# Nanobody substitutions at the interface with a phage tail assembly chaperone

The starting design was a 124-residue nanobody (VHH) modelled against a tail assembly chaperone protein from Caudoviricetes, lying across several helices and a short loop. All structures and binding outcomes below were computed, not measured. Numbering is sequential along each chain and follows no antibody scheme.

Target: MQEQKVVTIKGKDYTVQFPNVGQYYQIEVNKQRLSGGYYNTLLQNPTVSASNALDAIDIEATLSVICPQLLRDLKVGSLSELGLQDFQELRKIYLEQIFPFLKEGYDLLKS

Starting design: QVQLVESVGGLVQPGDSLRLSCAASGPASLIDSMAWFRQVPGKEREFVSHINSRGITLYADSVEGRFTISRDSAKRTVYLQMNTLAPEDTAAYYCAASDYYDILPIYASDYKSWGQGTLVTVSS

Folding the sequences together gives this model.
């Protein structure tokens, strides 16, 4: 199982960590903090508009643990400060370049 | 490789109900979320509904309260119960599957596997 991977985003290299058990726990704690404790409530009956907020929370919670330099390079205090177009671009980058690494590791754990 | 096969659609009257199904084959690891999209000729595919492996469901505003998405216990077949159908629901309906988890995939670009589509016509 790979423990880290280098991805290139807009000409810059980033090291992405595969979370260990403690890091998985920290990601979940971050989701509660970023949502003000309402994460599970938002999930119970989500709307399409709420899905973008939930995705932003999930992406920030995850990147703050596995690739914090990418968040710092965005130069915002939180992903909630991004314009909608900038957030959609980040979401696309995350799903295309970071998620496949995380998925590969999850699949290995389940085999 | 995930393969998706939709049930036959149909021609119905306004106010009728119709149930679509979609059977998935392929590695279970590639099938986390299953969704329905629809397309009217000349327009882009429109998100209809989604269900993921955690049982979280999403509905487009235009179908909420009328359509219900569900999934069998093996998570290989997704269903769309369409109630109170109206002429504006006329479209080709597409089943889709994604391996994303933690994200709520509402965009067509989030889905890597697609069925061939099935036509639902609601007469005016």
């Amino acid at each position: 199982m790979q423990e880290q991977k280098v991805v290139t985003i807009k000409g810059k290299d980033y090291t992405v960590q595969f979370p260990n058990v403690g890091q998985y726990y920290q990601i979940e704690v971050n989701k509660q903090r970023l949502s003000g404790g309402y994460y599970n409530t938002l999930l119970q009956n989500p709307t399409v508009s709420a899905s973008n907020a939930l995705d932003a929370i999930d992406i920030e919670a995850t990147l703050s643990v596995i690739c914090p330099q990418l968040l710092r390079d965005l130069k915002v205090g939180s992903l909630s400060e991004l314009g909608l177009q900038d957030f959609q671009e980040l979401r696309k980058i995350y799903l295309e370049q970071i998620f496949p690494f995380l998925k590969e590791g999850y699949d290995l754990l389940k085999s | 490789q995930v393969q998706l096969v939709e049930s036959v659609g149909g021609l119905v009257q306004p106010g009728d109900s119709l149930r679509l199904s979609c059977a998935a084959s392929g590695p279970a690891s590639l099938i986390d979320s299953m969704a329905w999209f629809r397309q009217v000729p000349g327009k882009e595919r429109e998100f209809v509904s989604h269900i993921n492996s955690r049982g979280i469901t999403l509905y487009a505003d235009s179908v909420e309260g009328r359509f219900t998405i569900s999934r069998d216990s093996a998570k290989r077949t997704v269903y769309l119960q369409m109630n109170t159908l109206a002429p504006e629901d006329t479209a080709a309906y597409y089943c889709a599957a994604s391996d994303y988890y933690d994200i709520l995939p509402i965009y067509a670009s989030d889905y890597k596997s697609w069925g061939q589509g099935t036509l639902v016509t609601v007469s005016s």

CDR3 made most of the contacts. Its Y100, Y101, I103 and L104 lay against a largely hydrophobic helical surface, Y107 made hydrogen bonds, and D102 and D110 formed salt bridges with target K31 and R91, respectively. CDR2 covered the target loop at P46 and T47, framework F47 met target V48, and the backbone of CDR1 S29 hydrogen-bonded to target K103.

## Trial 1: D32→N and S33→I

D32→N with S33→I was predicted to enhance affinity over the starting design, and the variant became the incumbent, the best design so far. Neither CDR1 position touched the target steadily before or after. Binder L58 gained target V48 while I56 lost target L43, suggesting an indirect adjustment of the pose.

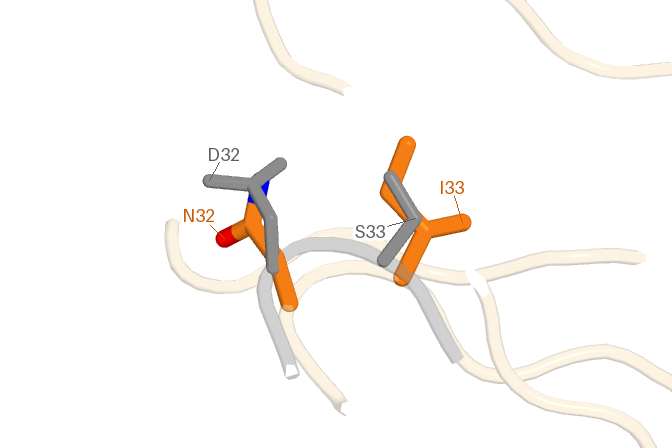
D32→N and S33→I, with old side chains gray and new ones orange; target residues, blue in the close-ups, are too distant to appear. The close-ups each come from a single predicted structure, whose polar contacts are dashed; the discussion ignores those that don't recur across predictions.

## Trial 2: I106→Y and Y107→T

With I106→Y and Y107→T in CDR3, predicted binding became far worse, and no reliable pose emerged. I106 had rested on target S51, while Y107 had hydrogen-bonded to target N52 and Q88 and lain against Q88 and R91. Crowding by the new tyrosine or threonine's short reach could have been responsible.

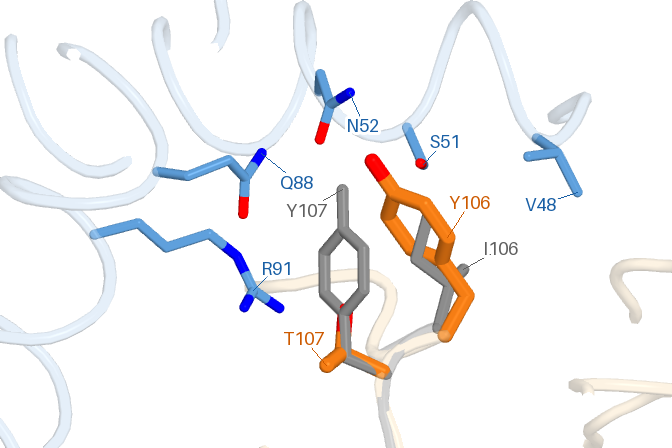
I106→Y and Y107→T overlaid on the earlier pose, near target V48, S51, N52, Q88 and R91.

## Trial 3: I106→T

Introducing I106→T lowered predicted binding. The smaller, polar threonine only grazed target S51, and binder Y107 lost its hydrogen bond to target N52. Isoleucine may therefore have helped position its neighbor.

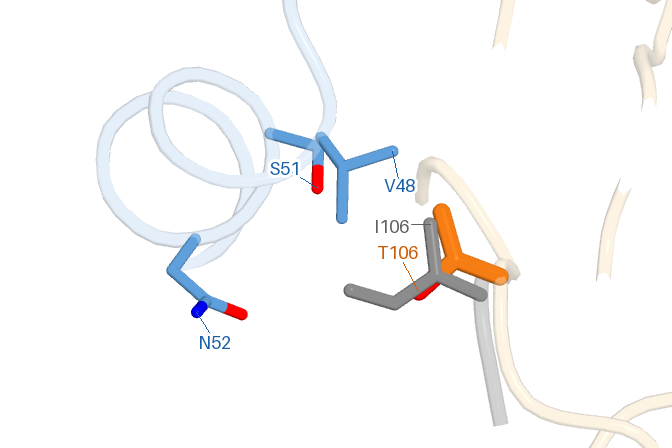
I106→T beside target V48, S51 and N52.

## Trial 4: Y100→F and D102→A

The complex carrying Y100→F and D102→A was predicted to be much weaker than the incumbent's, with no dependable pose. The pair removed the hydroxyl from a ring lying on target L95 and F99, and the carboxylate paired with target K31. Either loss could have mattered.

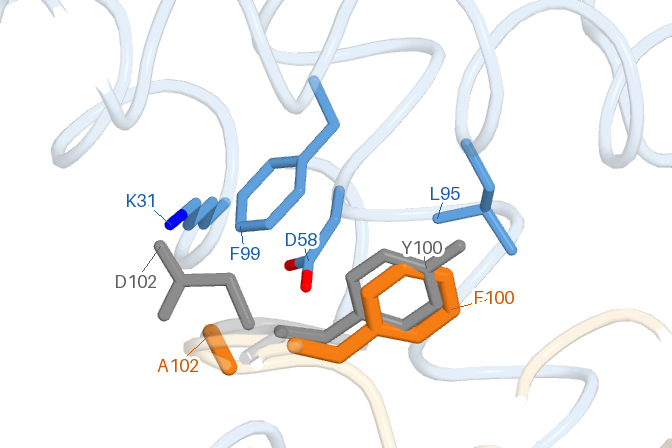
Y100→F and D102→A with target K31, D58, L95 and F99.

## Trial 5: L58→A and Y107→F

L58→A with Y107→F was predicted to reduce affinity sharply and left the pose uncertain. CDR2 L58 had covered target P46, T47 and V48, a span probably beyond alanine. Phenylalanine kept the ring at 107 but lacked a hydroxyl for hydrogen bonding. The two effects were not separated.

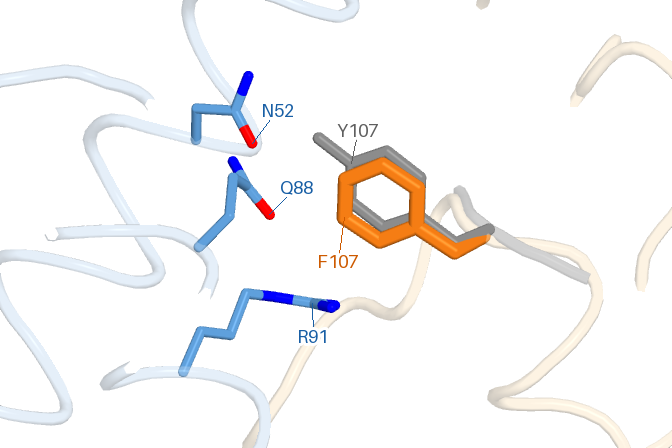
Y107→F beside target N52, Q88 and R91.

## Trial 6: L58→I and Y59→N

For L58→I and Y59→N in CDR2, predicted binding declined. Isoleucine kept target P46 and V48 but lost T47, while position 59 remained marginal to V48. Binder I56 regained target L43, but Y107 stopped packing against target Q88. Leucine's shape may have suited the loop better, although the asparagine could also have contributed.

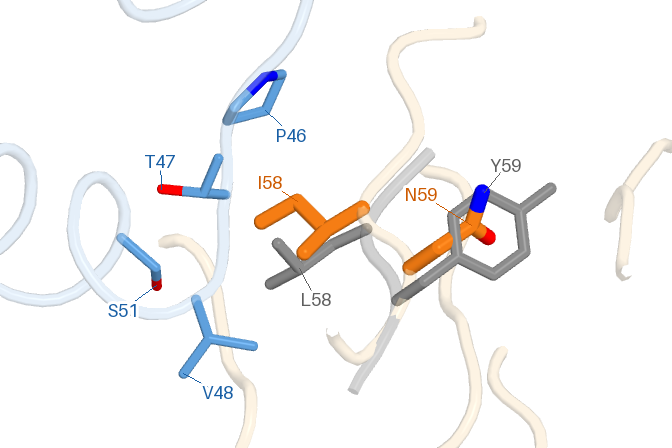
L58→I and Y59→N near target P46, T47, V48 and S51.

## Trial 7: I103→L

Introducing I103→L greatly lowered predicted binding, and the variant could not be placed reliably. I103 had sat against target D55, I59 and L95. Since leucine has the same size and similar hydrophobicity, this site appeared to depend on isoleucine's branching near the backbone.

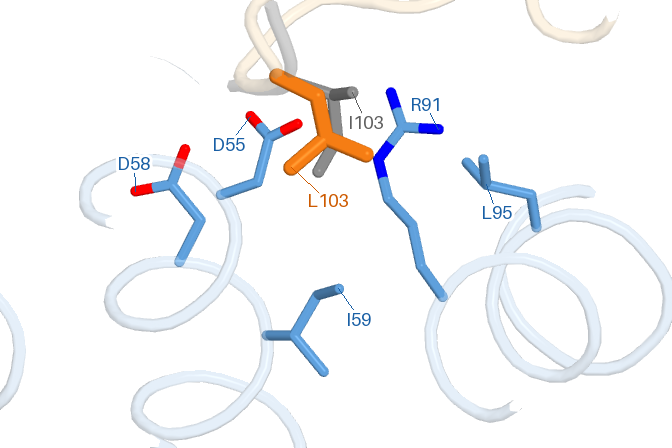
I103→L among target D55, D58, I59, R91 and L95.

## Trial 8: Y100→W

The Y100→W variant was predicted to bind far less tightly than the incumbent and had no well-defined pose. Tryptophan preserved aromatic character, but its larger ring system may not have fitted where tyrosine met target L95 and F99.

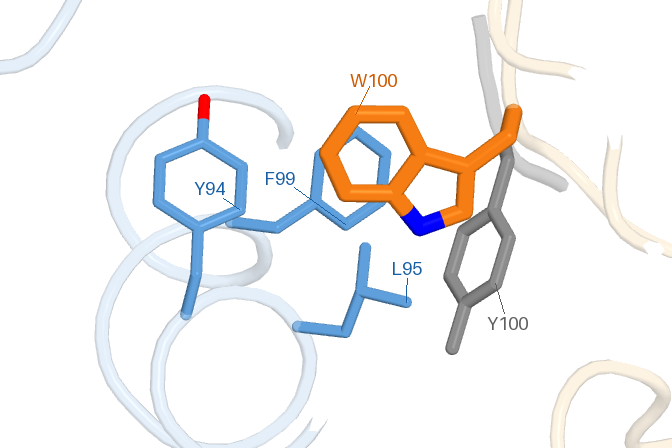
Y100→W overlaid on the earlier pose, with target Y94, L95 and F99.

## Trial 9: Y100→K

Y100→K was predicted to reduce affinity severely, again without a trustworthy pose. A flexible, charged chain was probably a poor replacement for a flat ring against the nonpolar target L95 and F99.

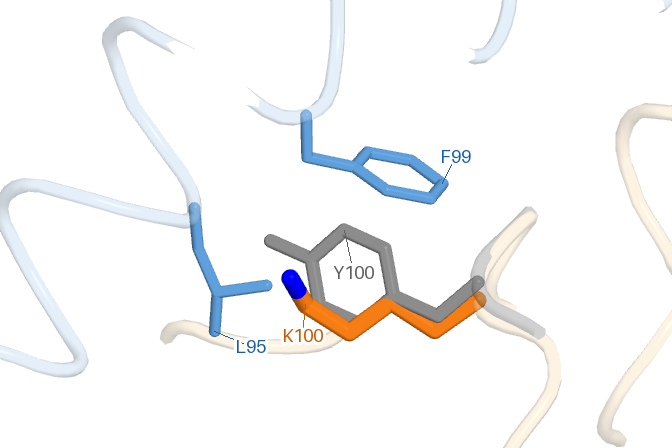
Y100→K overlaid on the earlier pose, with target L95 and F99.

## Trial 10: Y101→E and I103→D

With Y101→E and I103→D, predicted binding fell steeply and the pose was unresolved. Y101 had lain against target F99, K103 and Y106. Both substitutions put charge into largely nonpolar contacts, and the aspartate would also have approached target D55, risking repulsion.

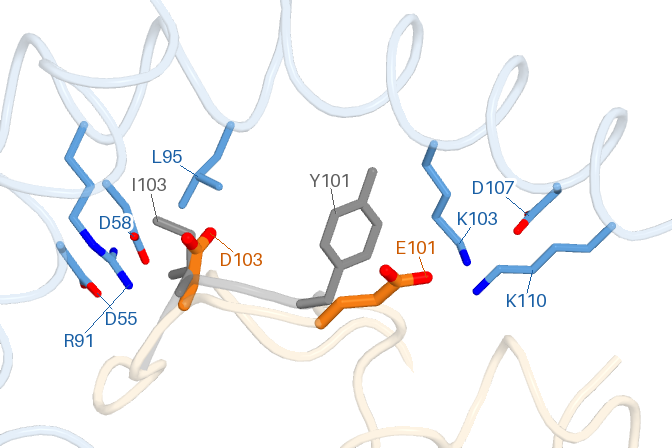
Y101→E and I103→D overlaid on the earlier pose, with target residues including D55, D58, L95 and K103.

## Trial 11: Y101→L

Introducing Y101→L raised predicted binding, and this variant became the incumbent. Leucine retained the contacts with target F99, K103 and Y106, and binder L104 gained target L43. An aromatic ring was thus dispensable here, and the smaller hydrophobe may have let CDR3 settle more closely.

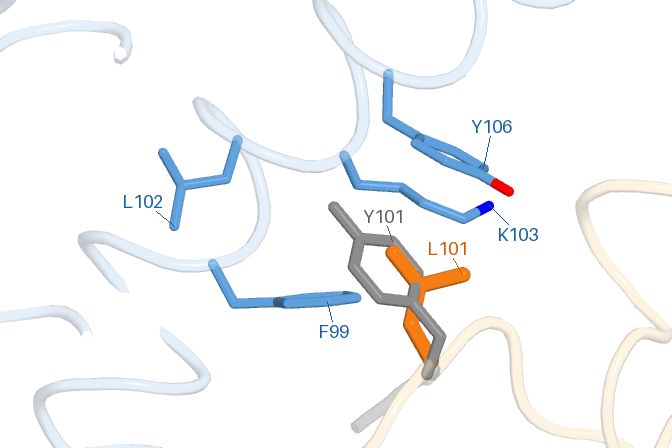
Y101→L against target F99, L102, K103 and Y106.

## Trial 12: I56→L and D110→Y

The complex with I56→L and D110→Y was predicted to be much weaker, and its geometry was uncertain. CDR2 I56 had touched target Q44 and P46, and CDR3 D110 had paired with target R91. Losing that salt bridge was a plausible cause, but the change at 56 could not be excluded.

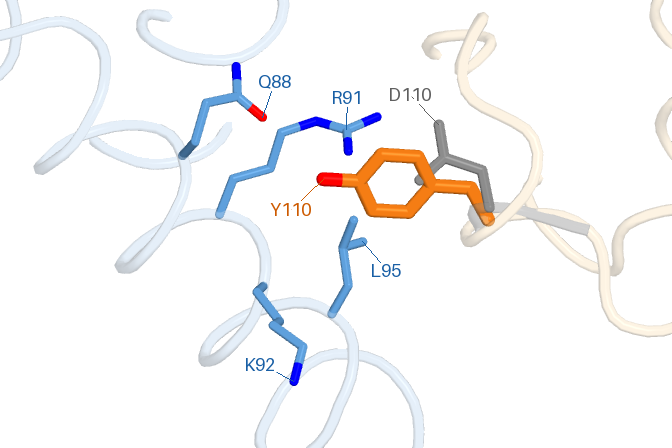
D110→Y overlaid on the earlier pose, near target Q88, R91, K92 and L95.

## Trial 13: Y100→R and L104→S

Y100→R with L104→S was predicted to reduce affinity greatly and gave no reliable pose. Arginine brought charge to target L95 and F99, as lysine had. Serine could still offer the backbone hydrogen bonds to target D55 and R91, but probably not leucine's coverage of target L43, S51 and L54.

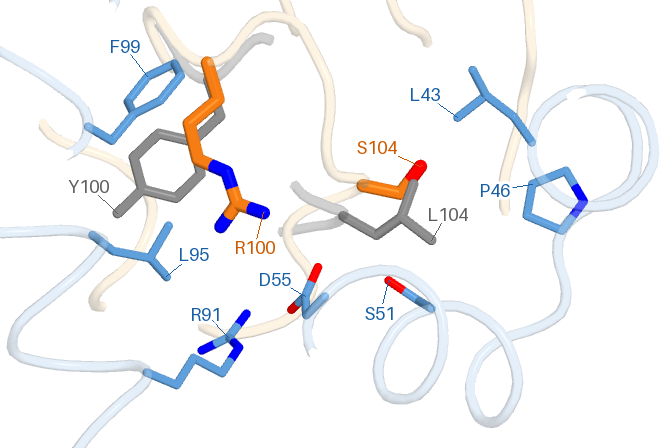
Y100→R and L104→S with target residues including L43, S51, D55, L95 and F99.

## Trial 14: D99→Q and L101→D

For D99→Q and L101→D, predicted binding was far worse, with no dependable placement. Binder D99 had only brushed target F99 and K103, whereas L101 had rested on both and on target Y106. Burying a carboxylate at 101 was likely costly, though glutamine's share was unknown.

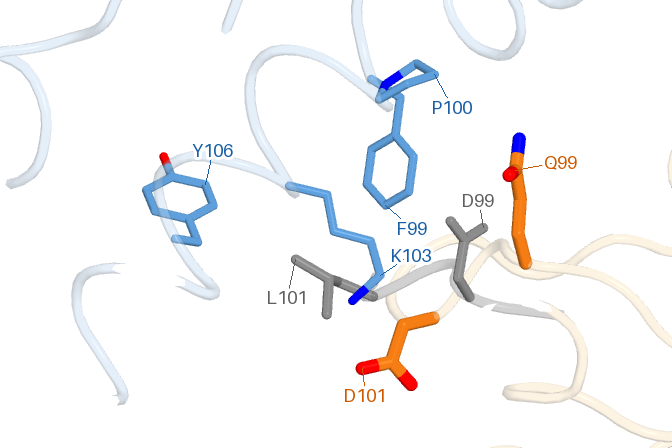
D99→Q and L101→D near target F99, P100, K103 and Y106.

## Trial 15: Y59→M and L104→I

Introducing Y59→M and L104→I raised predicted binding, producing a new incumbent. Methionine, like tyrosine, scarcely reached target V48. Isoleucine kept the packing on target L43, S51 and L54 and the backbone hydrogen bonds to target D55 and R91. The unchanged contacts did not explain the gain or assign it to either substitution.

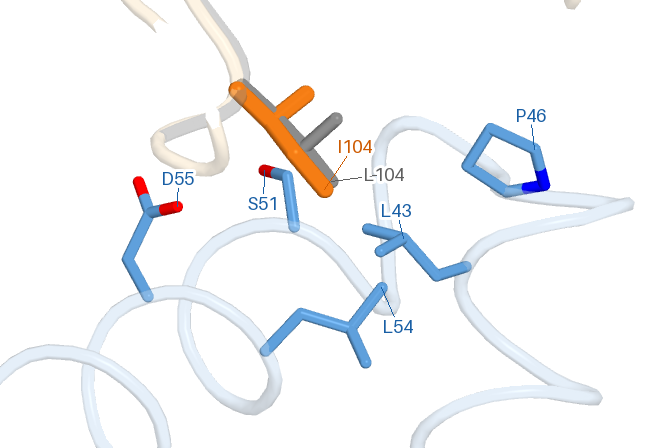
L104→I beside target L43, P46, S51, L54 and D55.

## Trial 16: D99→L

The D99→L variant was predicted to bind much less tightly than the incumbent, and no clear pose was obtained. Aspartate had lain against target K103 without a salt bridge. Its charge may nonetheless have complemented the lysine, or it may have supported the shape of CDR3.

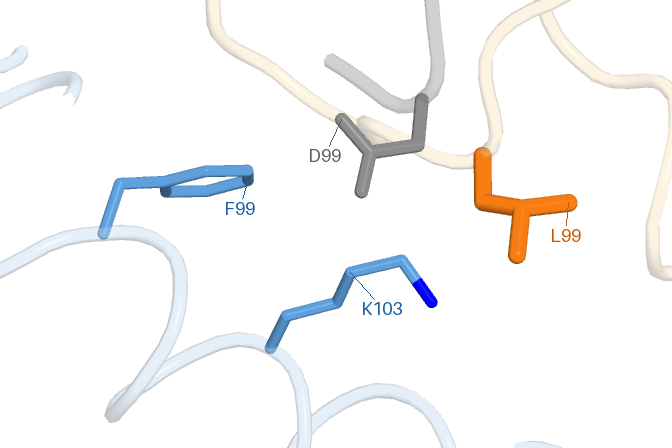
D99→L near target F99 and K103.

## Trial 17: L101→P

L101→P was predicted to reduce affinity sharply. Proline kept target F99 but lost K103 and Y106. Binder D102 lost its salt bridge to target K31, along with its proximity to the like-charged target E28, and I104 lost its backbone hydrogen bond to target R91. These wider changes suggested that proline distorted CDR3.

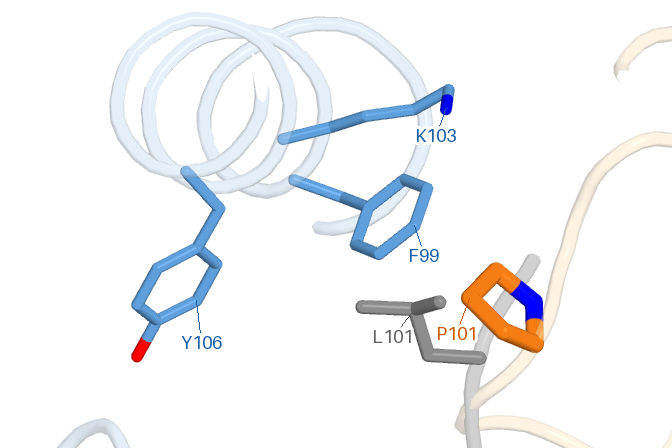
L101→P with target F99, K103 and Y106.

## Trial 18: N32→D and Y107→S

With N32→D and Y107→S, predicted binding became far worse and the pose was indeterminate. The first substitution restored the starting residue at a position without steady target contact. The second removed the side chain that spanned target N52, Q88 and R91, making it the likelier cause, although it was not tested alone.

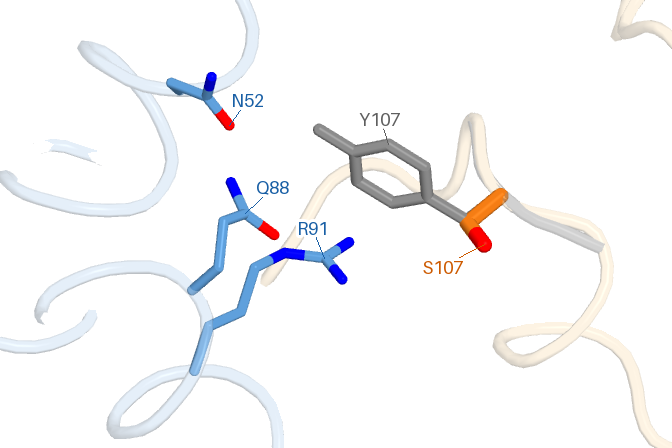
Y107→S overlaid on the earlier pose, with target N52, Q88 and R91.

## The final design

The best design overall came from trial 15 and carried D32→N, S33→I, Y59→M, Y101→L and L104→I. It was predicted to bind far better than the start, with moderate confidence in the modelled interface.

Final design: QVQLVESVGGLVQPGDSLRLSCAASGPASLINIMAWFRQVPGKEREFVSHINSRGITLMADSVEGRFTISRDSAKRTVYLQMNTLAPEDTAAYYCAASDYLDIIPIYASDYKSWGQGTLVTVSS

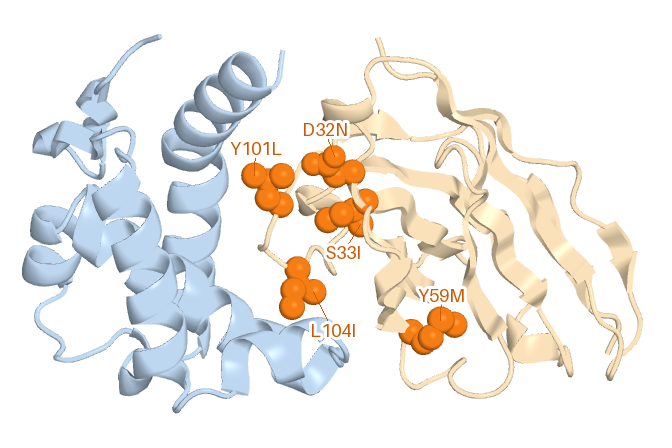
The final complex, with the target pale blue, the binder pale orange and side chains differing from the start as orange spheres.

## What the predictions favored for this target

The predictions favored a closely fitted, hydrophobic CDR3 core: tyrosine at 100 against target L95 and F99, leucine at 101 against target F99, K103 and Y106, and isoleucine at 103 against target D55, I59, Y94 and L95. Leucine or isoleucine served at 104, and isoleucine at 106 was preferred to threonine. In CDR2, I56 and L58 covered the surface around target P46.

Around this core, the favored designs kept D99 beside target K103, D102 and D110 paired with target K31 and R91, and Y107 hydrogen-bonded to target N52 and Q88. Support for binder positions 56, 58, 102, 107 and 110 came only from paired substitutions and was less certain.

The predictions argued against charge in the hydrophobic core, proline at 101, leucine at 99 and shortening Y107. They also warned against assuming that similar residues were interchangeable, since Y100→W and I103→L each caused a large predicted loss of binding.